The target is a transcriptional regulator from Lactococcus; the sequence used may represent a single domain of the protein.

Target sequence: MIKIYYNSSNHSSQKAIKWFEAKGLEVSIKKIKQISKEDLVYILFLSNNGFEDIYKRNVRIYFKKHMEKMDKMDFNDTVDFILKHTELLKTPILIDKNKLMIGFNAEEIRKFIPKNHRKYRE

The binder is a 122-residue nanobody (VHH). Both chains are numbered sequentially, without an antibody numbering scheme.

Starting sequence: QVQLVETGGGLVQAGGSLRLSCAASGNISSFNILGWYRQAPGKQRELVAAISVDGFKGYADSVQGRFTISRDNAKNAVYLQMNSLTPEDTAVYFCNAKRFSGRRGRSSNNYWGQGTQVTVSS

The two are predicted to dock like this:
């Protein structure tokens, strides 16, 4: 099942949720502050650039103290810190099997359409 | 600096098993994430299994329950036990090791092996 981690005030999160509703695809919707350690580590497994792929744009400007603390942490401490400070994370985050989307991208979101879901339409 | 060499690939009949090994020339315990990826002809490379330094494991849905990733720090090696193989598992399998710098996590100490062919016949 496709899982969406979202922030309710985030426009990109709303676009992703509406996109799946329009396609009639069933998704699991969770608030970003509910992200599990297992899912966060799995996202890092799938990412090309690790933590840098998952941080908000301009995170070093708006969350300077948090970033300075994390510069001295190892991997496990960084993961645990992020779980306490999910405001650092870009939203939405979509996970389904090996498929990952961080932030809204109109091209990438199409990869979440199941093989048996007929294409459509005119 | 760090070299990764995969072994254990080959030809196997459907329903069979293979064990892939990845030997590292450097200290494997220094990596944050170790994993196996695969690429079939004409397809994008995909994550098969990964293991974090903290021991969390992640698997692609298509291999869940059939494949097991493990690491042996003393032997400086990562393993992938592949059971119940099907022709859809046919691919070149790559060992991967990721080390994220504390600062930003942006550093791309991202090491790949040369790959080992796995071919599953019906």
């Amino acid at each position: 099942m496709i899982k969406i981690y979202y922030n309710s005030s985030n426009h990109s999160s709303q676009k992703a949720i509406k996109w799946f509703e329009a396609k009639g695809l069933e998704v699991s919707i969770k608030k970003i502050k509910q992200i599990s350690k297992e899912d966060l580590v799995y996202i890092l497994f799938l990412s090309n650039n690790g933590f840098e792929d998952i941080y908000k744009r301009n995170v070093r400007i708006y969350f300077k103290k948090h970033m300075e603390k994390m510069d001295k942490m190892d991997f496990n401490d960084t993961v645990d810190f992020i779980l306490k400070h999910t405001e650092l994370l870009k939203t939405p985050i979509l996970i389904d099997k090996n498929k990952l989307m961080i932030g809204f991208n109109a091209e990438e979101i199409r990869k979440f359409i199941p093989k048996n879901h007929r294409k459509y339409r005119e | 600096q760090v070299q990764l060499v995969e072994t254990g690939g080959g030809l196997v009949q459907a329903g069979g098993s293979l064990r892939l090994s990845c030997a590292a020339s450097g200290n494997i315990s220094s990596f944050n994430i170790l994993g196996w990826y695969r690429q079939a002809p004409g397809k994008q490379r995909e994550l098969v299994a990964a293991i974090s330094v903290d021991g969390f494991k992640g698997y692609a849905d298509s291999v869940q329950g059939r494949f097991t990733i493990s690491r042996d720090n003393a032997k400086n090696a990562v393993y992938l036990q592949m059971n119940s193989l099907t022709p859809e598992d046919t691919a070149v399998y790559f060992c991967n090791a990721k080390r994220f710098s504390g600062r930003r996590g942006r550093s791309s100490n991202n090491y790949w092996g040369q790959g080992t062919q796995v071919t599953v016949s019906s």

The site consists of helices and connecting loops, with hydrophobic residues such as Leu44, Phe45, Phe51 and Phe75 lying among charged ones such as Lys37, Glu52 and Asp71. All structures and effects on binding described here are computed, and none has been tested experimentally. Each design is compared with its parent sequence, the best one up to that point.

## Design 1: I33V/Y59A

The predicted effect of I33V/Y59A on affinity is detrimental. In the parent, Ile33 of CDR1 rests against the target's Leu44, Phe45 and Phe75, while Tyr59 of CDR2 only grazes target Tyr42. The variant cannot be placed reliably on the target. Valine may be too short to reach the hydrophobic patch, although the two substitutions are not separated here.

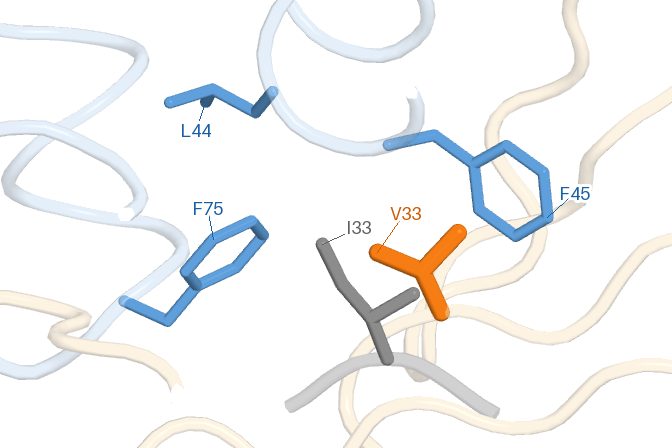
I33V beside target Leu44, Phe45 and Phe75, with the old side chain gray, the new one orange and target residues blue. Throughout, dashed lines are the polar contacts of just the one model drawn; a bond that most other predictions lack is treated as absent in the text.

## Design 2: I33T/D54S

I33T/D54S appears detrimental to predicted binding, and its orientation on the target is uncertain. Threonine brings a hydroxyl to the hydrophobic patch. In CDR2, serine removes the charge of Asp54, which forms a salt bridge with target Lys37 and a hydrogen bond with target Asn76. Either change could be responsible.

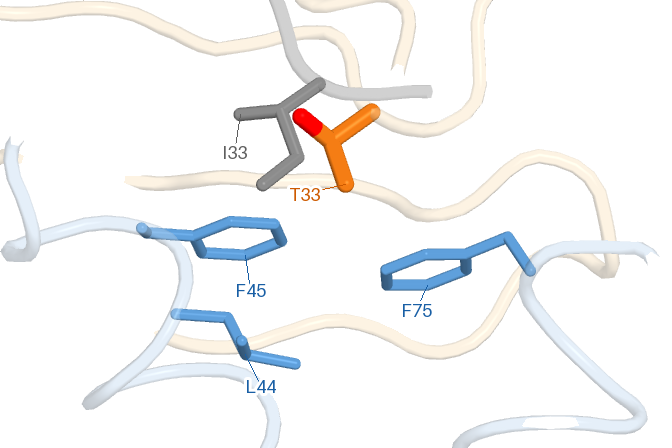
I33T with target Leu44, Phe45 and Phe75.

## Design 3: R106G

Following R106G, the complex is predicted to be more stable. This CDR3 position lies at the fringe of target Glu52 both before and after, so the gains arise elsewhere. Binder Lys98 acquires a hydrogen bond to the backbone of target Phe45, Ser52 meets target Phe75, and Phe100 exchanges target Phe75 for Asn49. Glycine's flexibility may let the loop settle more favorably. This design becomes the parent sequence.

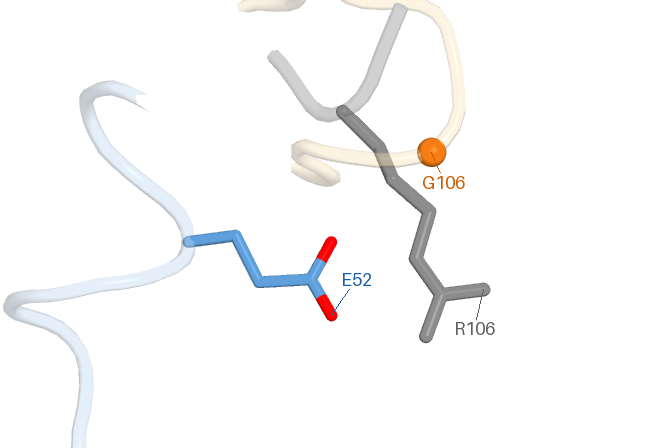
R106G with target Glu52.

## Design 4: N32I/F100Y

With N32I/F100Y, the binder is expected to bind much worse, and no dependable model of the complex emerges. In the parent, Asn32 of CDR1 touches target Phe75, and Phe100 of CDR3 lies against target Asn49, Gly50 and Phe51. The tyrosine hydroxyl may be hard to accommodate there, or CDR1 may need a polar residue at position 32.

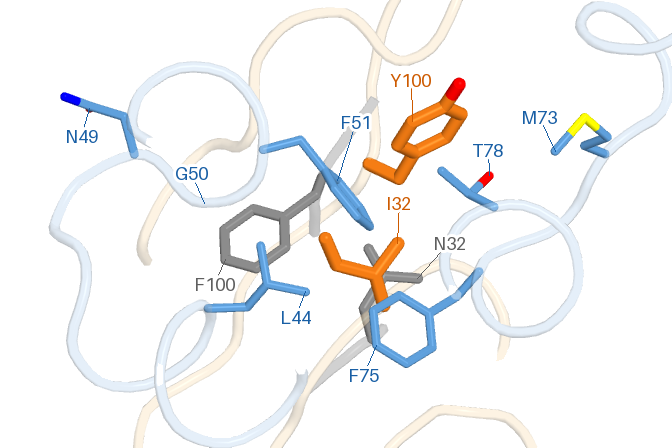
N32I/F100Y with target Leu44, Asn49, Gly50, Phe51, Met73, Phe75 and Thr78.

## Design 5: F56S/S108K

The computed effect of F56S/S108K on affinity is unfavorable. Phe56 of CDR2 leans on target Lys37, which serine scarcely reaches. In CDR3, Lys108 replaces a faint contact with target Asn49 by a hydrogen bond to the backbone of target Ser47, but binder Lys98 loses its bond to target Phe45. The new contacts seem not to offset the losses.

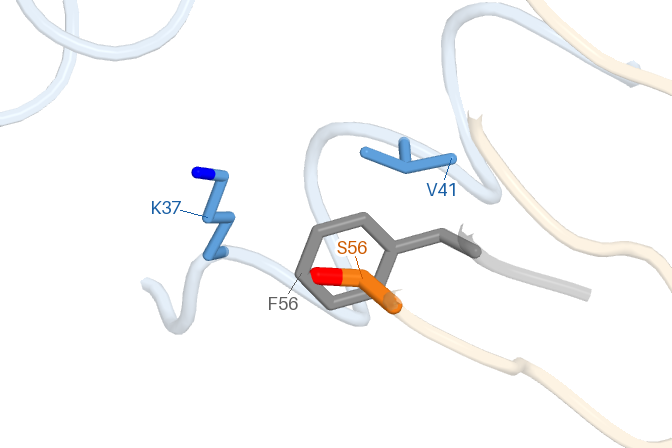
F56S with target Lys37 and Val41.

## Design 6: G58I/R103D

G58I/R103D appears strongly detrimental to predicted binding, leaving the binder without a well-defined placement. Arg103 of CDR3 lies along the target's Met67 and Met70 and forms a salt bridge with its Asp71, which an aspartate would be expected to repel. Isoleucine also adds bulk in CDR2, where Gly58 is just within reach of target Phase-neighboring surface at Phe45. Their separate costs are unknown.

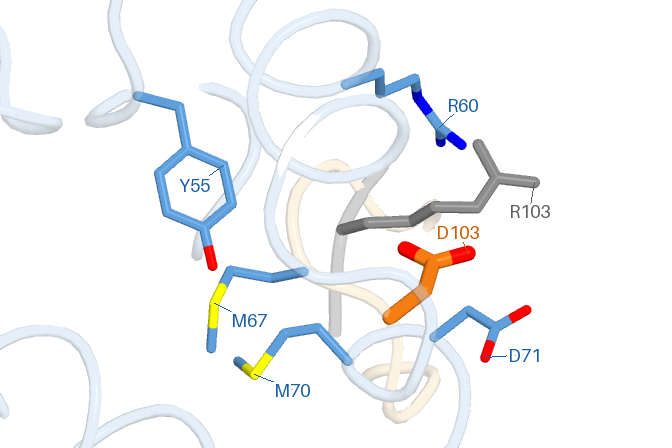
R103D with target Tyr55, Arg60, Met67, Met70 and Asp71.

## Design 7: F56N/K98S

Following F56N/K98S, the complex is predicted to be far less stable, and its geometry is unresolved. Asparagine lacks the ring that Phe56 sets against target Lys37. Serine is probably too short to reproduce the hydrogen bonds from Lys98 of CDR3 to the backbone of target Phe45 and Ser47.

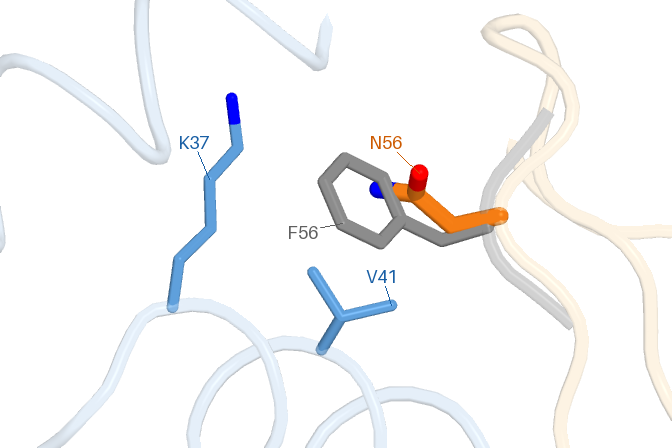
F56N with target Lys37 and Val41, the variant being superposed on the parent's pose.

## Design 8: N32D/I33L

With N32D/I33L, the binder is expected to bind better. Asp32 keeps the contact with target Phe75, and Leu33 keeps those with target Leu44, Phe45 and Phe75. In CDR3, Lys98 now lies against target Phe45 and Phe100 returns from target Asn49 to Phe75, while Arg103 trades its salt bridge with target Asp71 for a hydrogen bond to the Met73 backbone. These conservative substitutions may refine the fit around the two target phenylalanines. Both are carried forward.

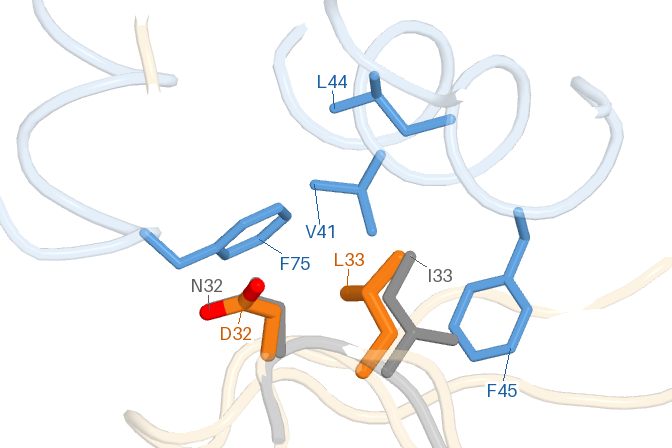
N32D/I33L with target Val41, Leu44, Phe45 and Phe75.

## Design 9: D32L/Y59F

The predicted effect of D32L/Y59F on affinity is severely detrimental, with no trustworthy bound arrangement. Phenylalanine removes only a hydroxyl from the peripheral Tyr59, whereas leucine changes the character of Asp32 beside target Phe75. Together with Design 4, this suggests that position 32 prefers a small polar residue despite its aromatic neighbor, though neither design isolates it.

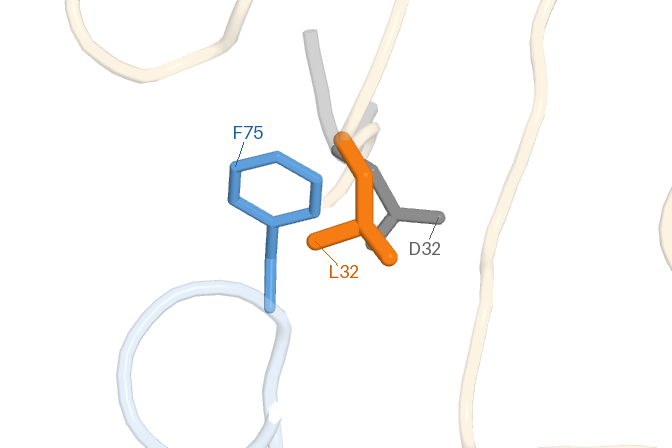
D32L with target Phe75.

## Design 10: G106Y/S108H

G106Y/S108H appears highly detrimental to modeled binding. The backbone of Gly106 in the parent hydrogen-bonds to target Glu52, which Tyr106 merely brushes. Ser108 bonds to the backbone of target Asn48 and touches Asn49, whereas His108 makes no lasting contact. Larger side chains may prevent this stretch of CDR3 from approaching closely.

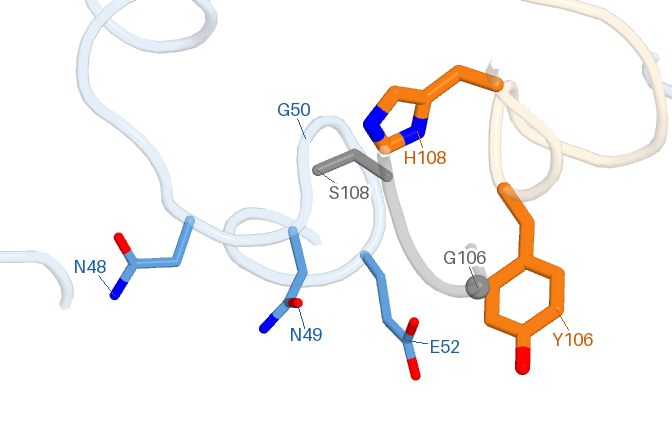
G106Y/S108H with target Asn48, Asn49, Gly50 and Glu52.

## Design 11: K98W

Following K98W, the complex is predicted to be much less stable, and the binder cannot be positioned with confidence. Lys98 lies against target Phe45, and this single substitution shows that an aromatic partner is not necessarily an improvement. The rigid indole probably crowds a space suited to a slender, flexible chain, and it cannot offer lysine's charged amine to the target backbone.

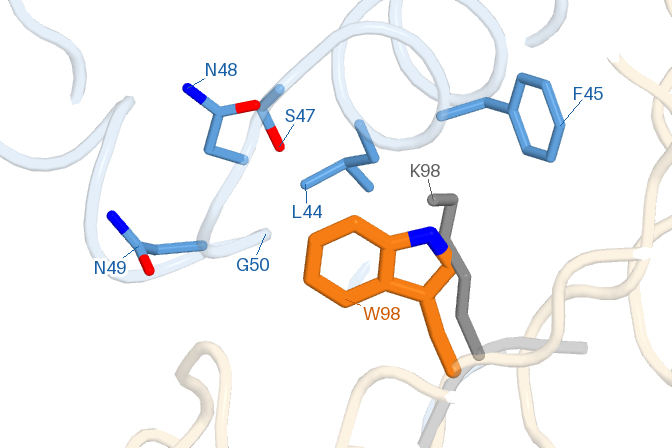
K98W with target Leu44, Phe45, Ser47, Asn48, Asn49 and Gly50.

## Design 12: I51L/F56L

With I51L/F56L, the binder is expected to bind worse. In CDR2, the marginal contact of Ile51 with target Phe45 disappears. Phe56 spans target Lys37, Glu38 and Val41, whereas Leu56 retains only Val41. Hydrophobicity alone thus seems insufficient at position 56, where a broad ring can also cover the aliphatic portions of charged side chains.

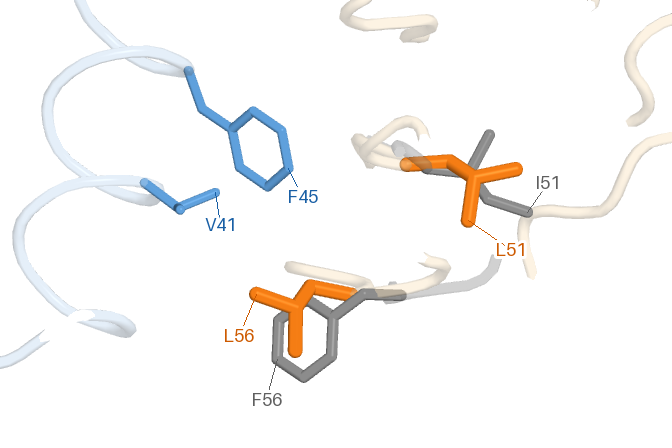
I51L/F56L with target Val41 and Phe45, the parent being superposed on the new pose.

## Design 13: L33P/F56G

The computed effect of L33P/F56G on affinity is strongly unfavorable, and no convincing binding mode remains. Proline shortens the side chain facing target Leu44, Phe45 and Phe75 and may distort CDR1. Glycine removes the ring covering target Lys37, Glu38 and Val41, so two hydrophobic supports are probably weakened at once.

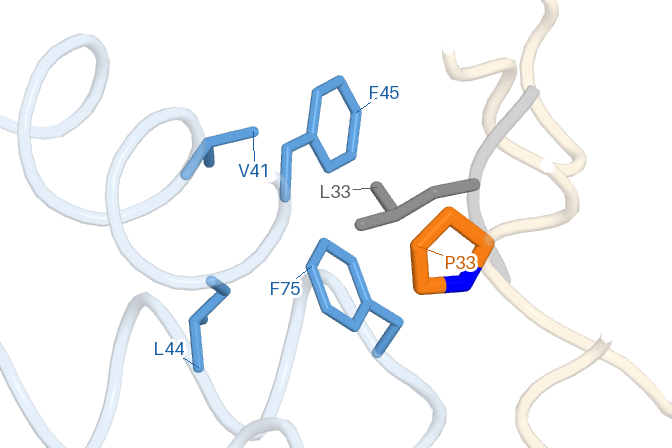
L33P with target Val41, Leu44, Phe45 and Phe75.

## Design 14: G102T

G102T appears very detrimental to predicted binding. Thr102 in CDR3 makes fuller contact with target Phe51 than glycine does, but binder Arg104 now approaches the like-charged target Arg60. In the framework, Glu46 and Leu47 lose their hydrogen bonds to target Asn98, and Leu47 parts from target Leu46. The branched side chain may reshape the loop and shift the whole binder, outweighing the local gain.

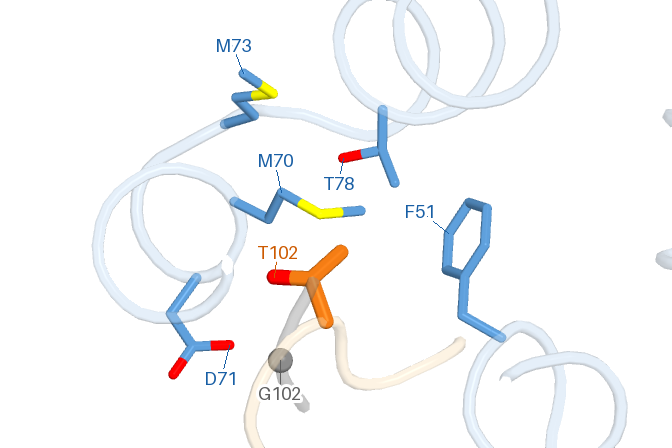
G102T with target Phe51, Met70, Asp71, Met73 and Thr78.

## Design 15: R103D/G105L

Following R103D/G105L, the complex is predicted to be less stable. In the parent, Arg103 hydrogen-bonds with target Tyr55 and the Met73 backbone and lies along target Asp74, Phe75 and Thr78. Asp103 keeps only a glancing contact with target Asp71. Leu105 reaches target Arg60 and Phe63, beyond glycine's light contacts, but binder Arg104 loses its salt bridge with Asp71. As in Design 6, aspartate seems poorly suited to this acidic region.

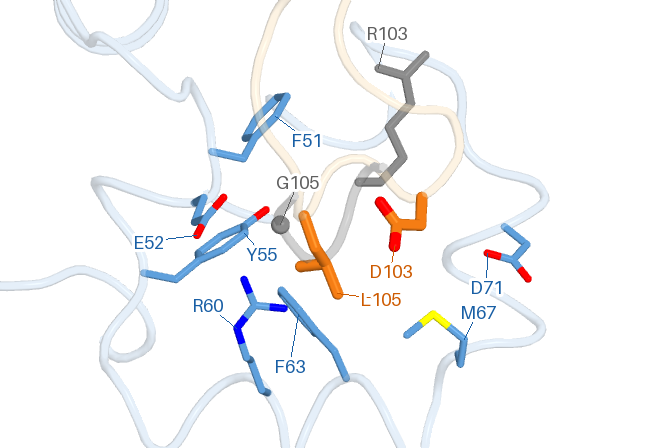
R103D/G105L with target Phe51, Glu52, Tyr55, Arg60, Phe63, Met67 and Asp71.

## Design 16: Y59S

With Y59S, the binder is expected to bind about as well as before, and the parent sequence is retained. Tyrosine and serine alike only skim target Tyr42. The ring therefore seems dispensable, which points indirectly to I33V and D32L as the likelier causes of the losses in Designs 1 and 9.

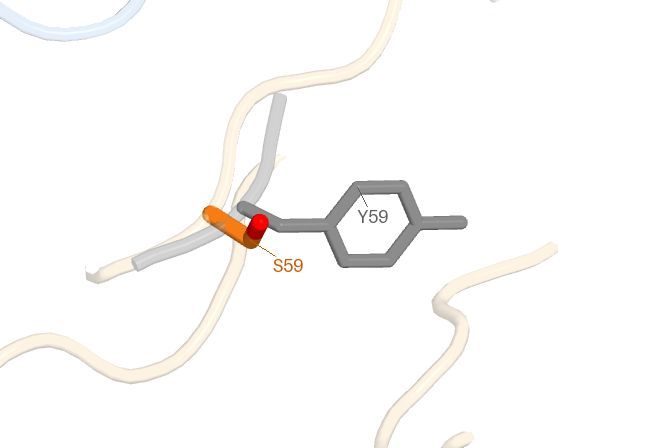
Y59S, with no target residue close enough to be drawn.

## Design 17: G58V/S108A

The predicted effect of G58V/S108A on affinity is strongly beneficial. Gly58 hardly reaches target Glu38, whereas Val58 fits against Glu38, Val41 and Tyr42. Ala108 stays against target Asn49 while giving up serine's hydrogen bond to the Asn48 backbone. Filling a gap beside the target helix is a plausible source of the gain, although neither substitution is tested alone. The loss in Design 6 may then reflect isoleucine's extra bulk or the accompanying R103D. Both substitutions enter the parent sequence.

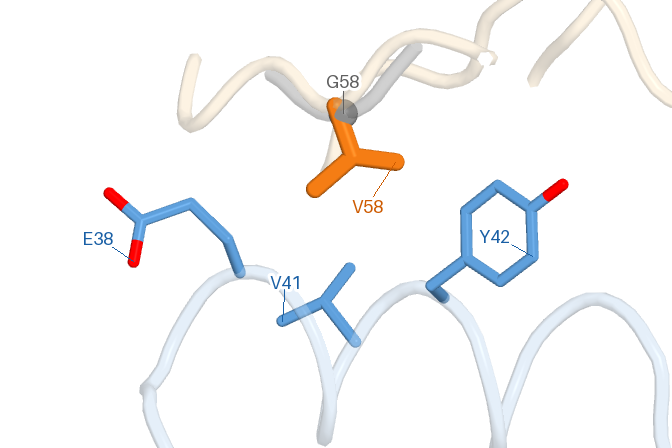
G58V with target Glu38, Val41 and Tyr42.

## Design 18: R104G/G105L

R104G/G105L appears markedly detrimental to predicted binding. Arg104 lies against target Met67 and Met70 and forms a salt bridge with Asp71, all of which glycine forfeits. Leu105 finds no persistent partner in place of glycine's light contacts with target Phe51, Glu52 and Tyr55. Binder Gly106 also loses its hydrogen bond to target Glu52, suggesting a wider disturbance of CDR3.

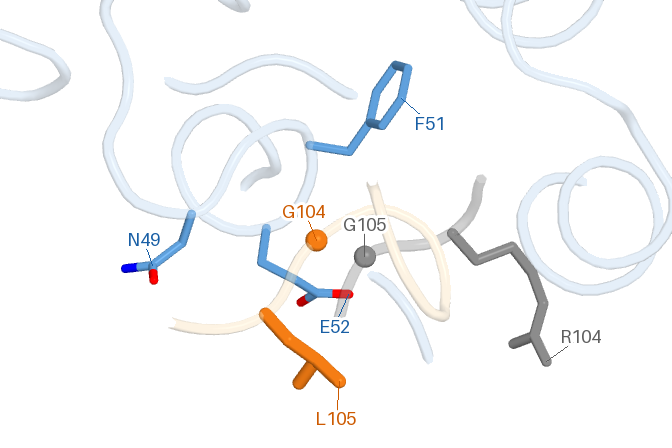
R104G/G105L with target Asn49, Phe51 and Glu52, the parent being superposed on the new pose.

## Final sequence and interface preferences

The best sequence overall is Design 17, which carries N32D/I33L/G58V/R106G/S108A. It is predicted to bind far better than the starting nanobody, with a confidently modeled interface.

Final sequence: QVQLVETGGGLVQAGGSLRLSCAASGNISSFDLLGWYRQAPGKQRELVAAISVDGFKVYADSVQGRFTISRDNAKNAVYLQMNSLTPEDTAVYFCNAKRFSGRRGGSANNYWGQGTQVTVSS

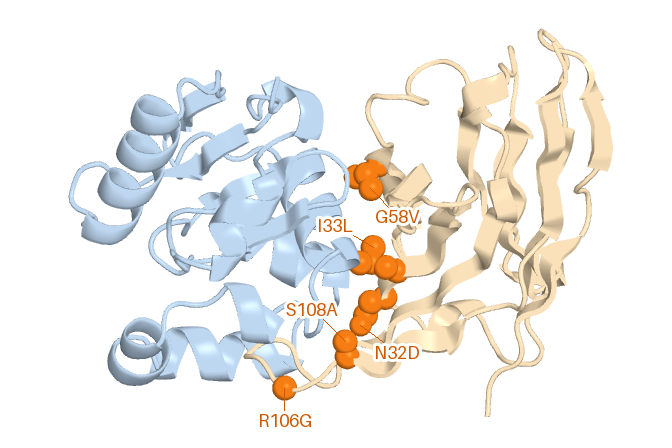
The final complex, with the target pale blue, the binder pale orange and the side chains that differ from the start as orange spheres.

The predictions favor close coverage of the target's Leu44, Phe45, Phe51 and Phe75 by leucine at binder position 33 and phenylalanine at 100, with a small polar residue at 32. The slender Lys98 and framework Tyr37 both touch target Phe45 and hydrogen-bond to its backbone. Along the helix bearing target Lys37 to Tyr42, the preferred residues are phenylalanine at 56 and valine at 58, while position 59 tolerates serine.

In CDR3, the models favor arginines at 103 and 104, whose long chains reach nonpolar surface and whose charge suits the region around target Asp71. They also favor glycines at 102, 105 and 106 and a small residue at 108.

The changes to avoid are added bulk at those small positions, tryptophan at 98, aspartate at 103, large aliphatic residues at 32, and shorter side chains at 33, 56, 98 or 104. Only the preferences at 59, 98, 102 and 106 draw on single substitutions; the rest are inferred from paired substitutions and modeled contacts.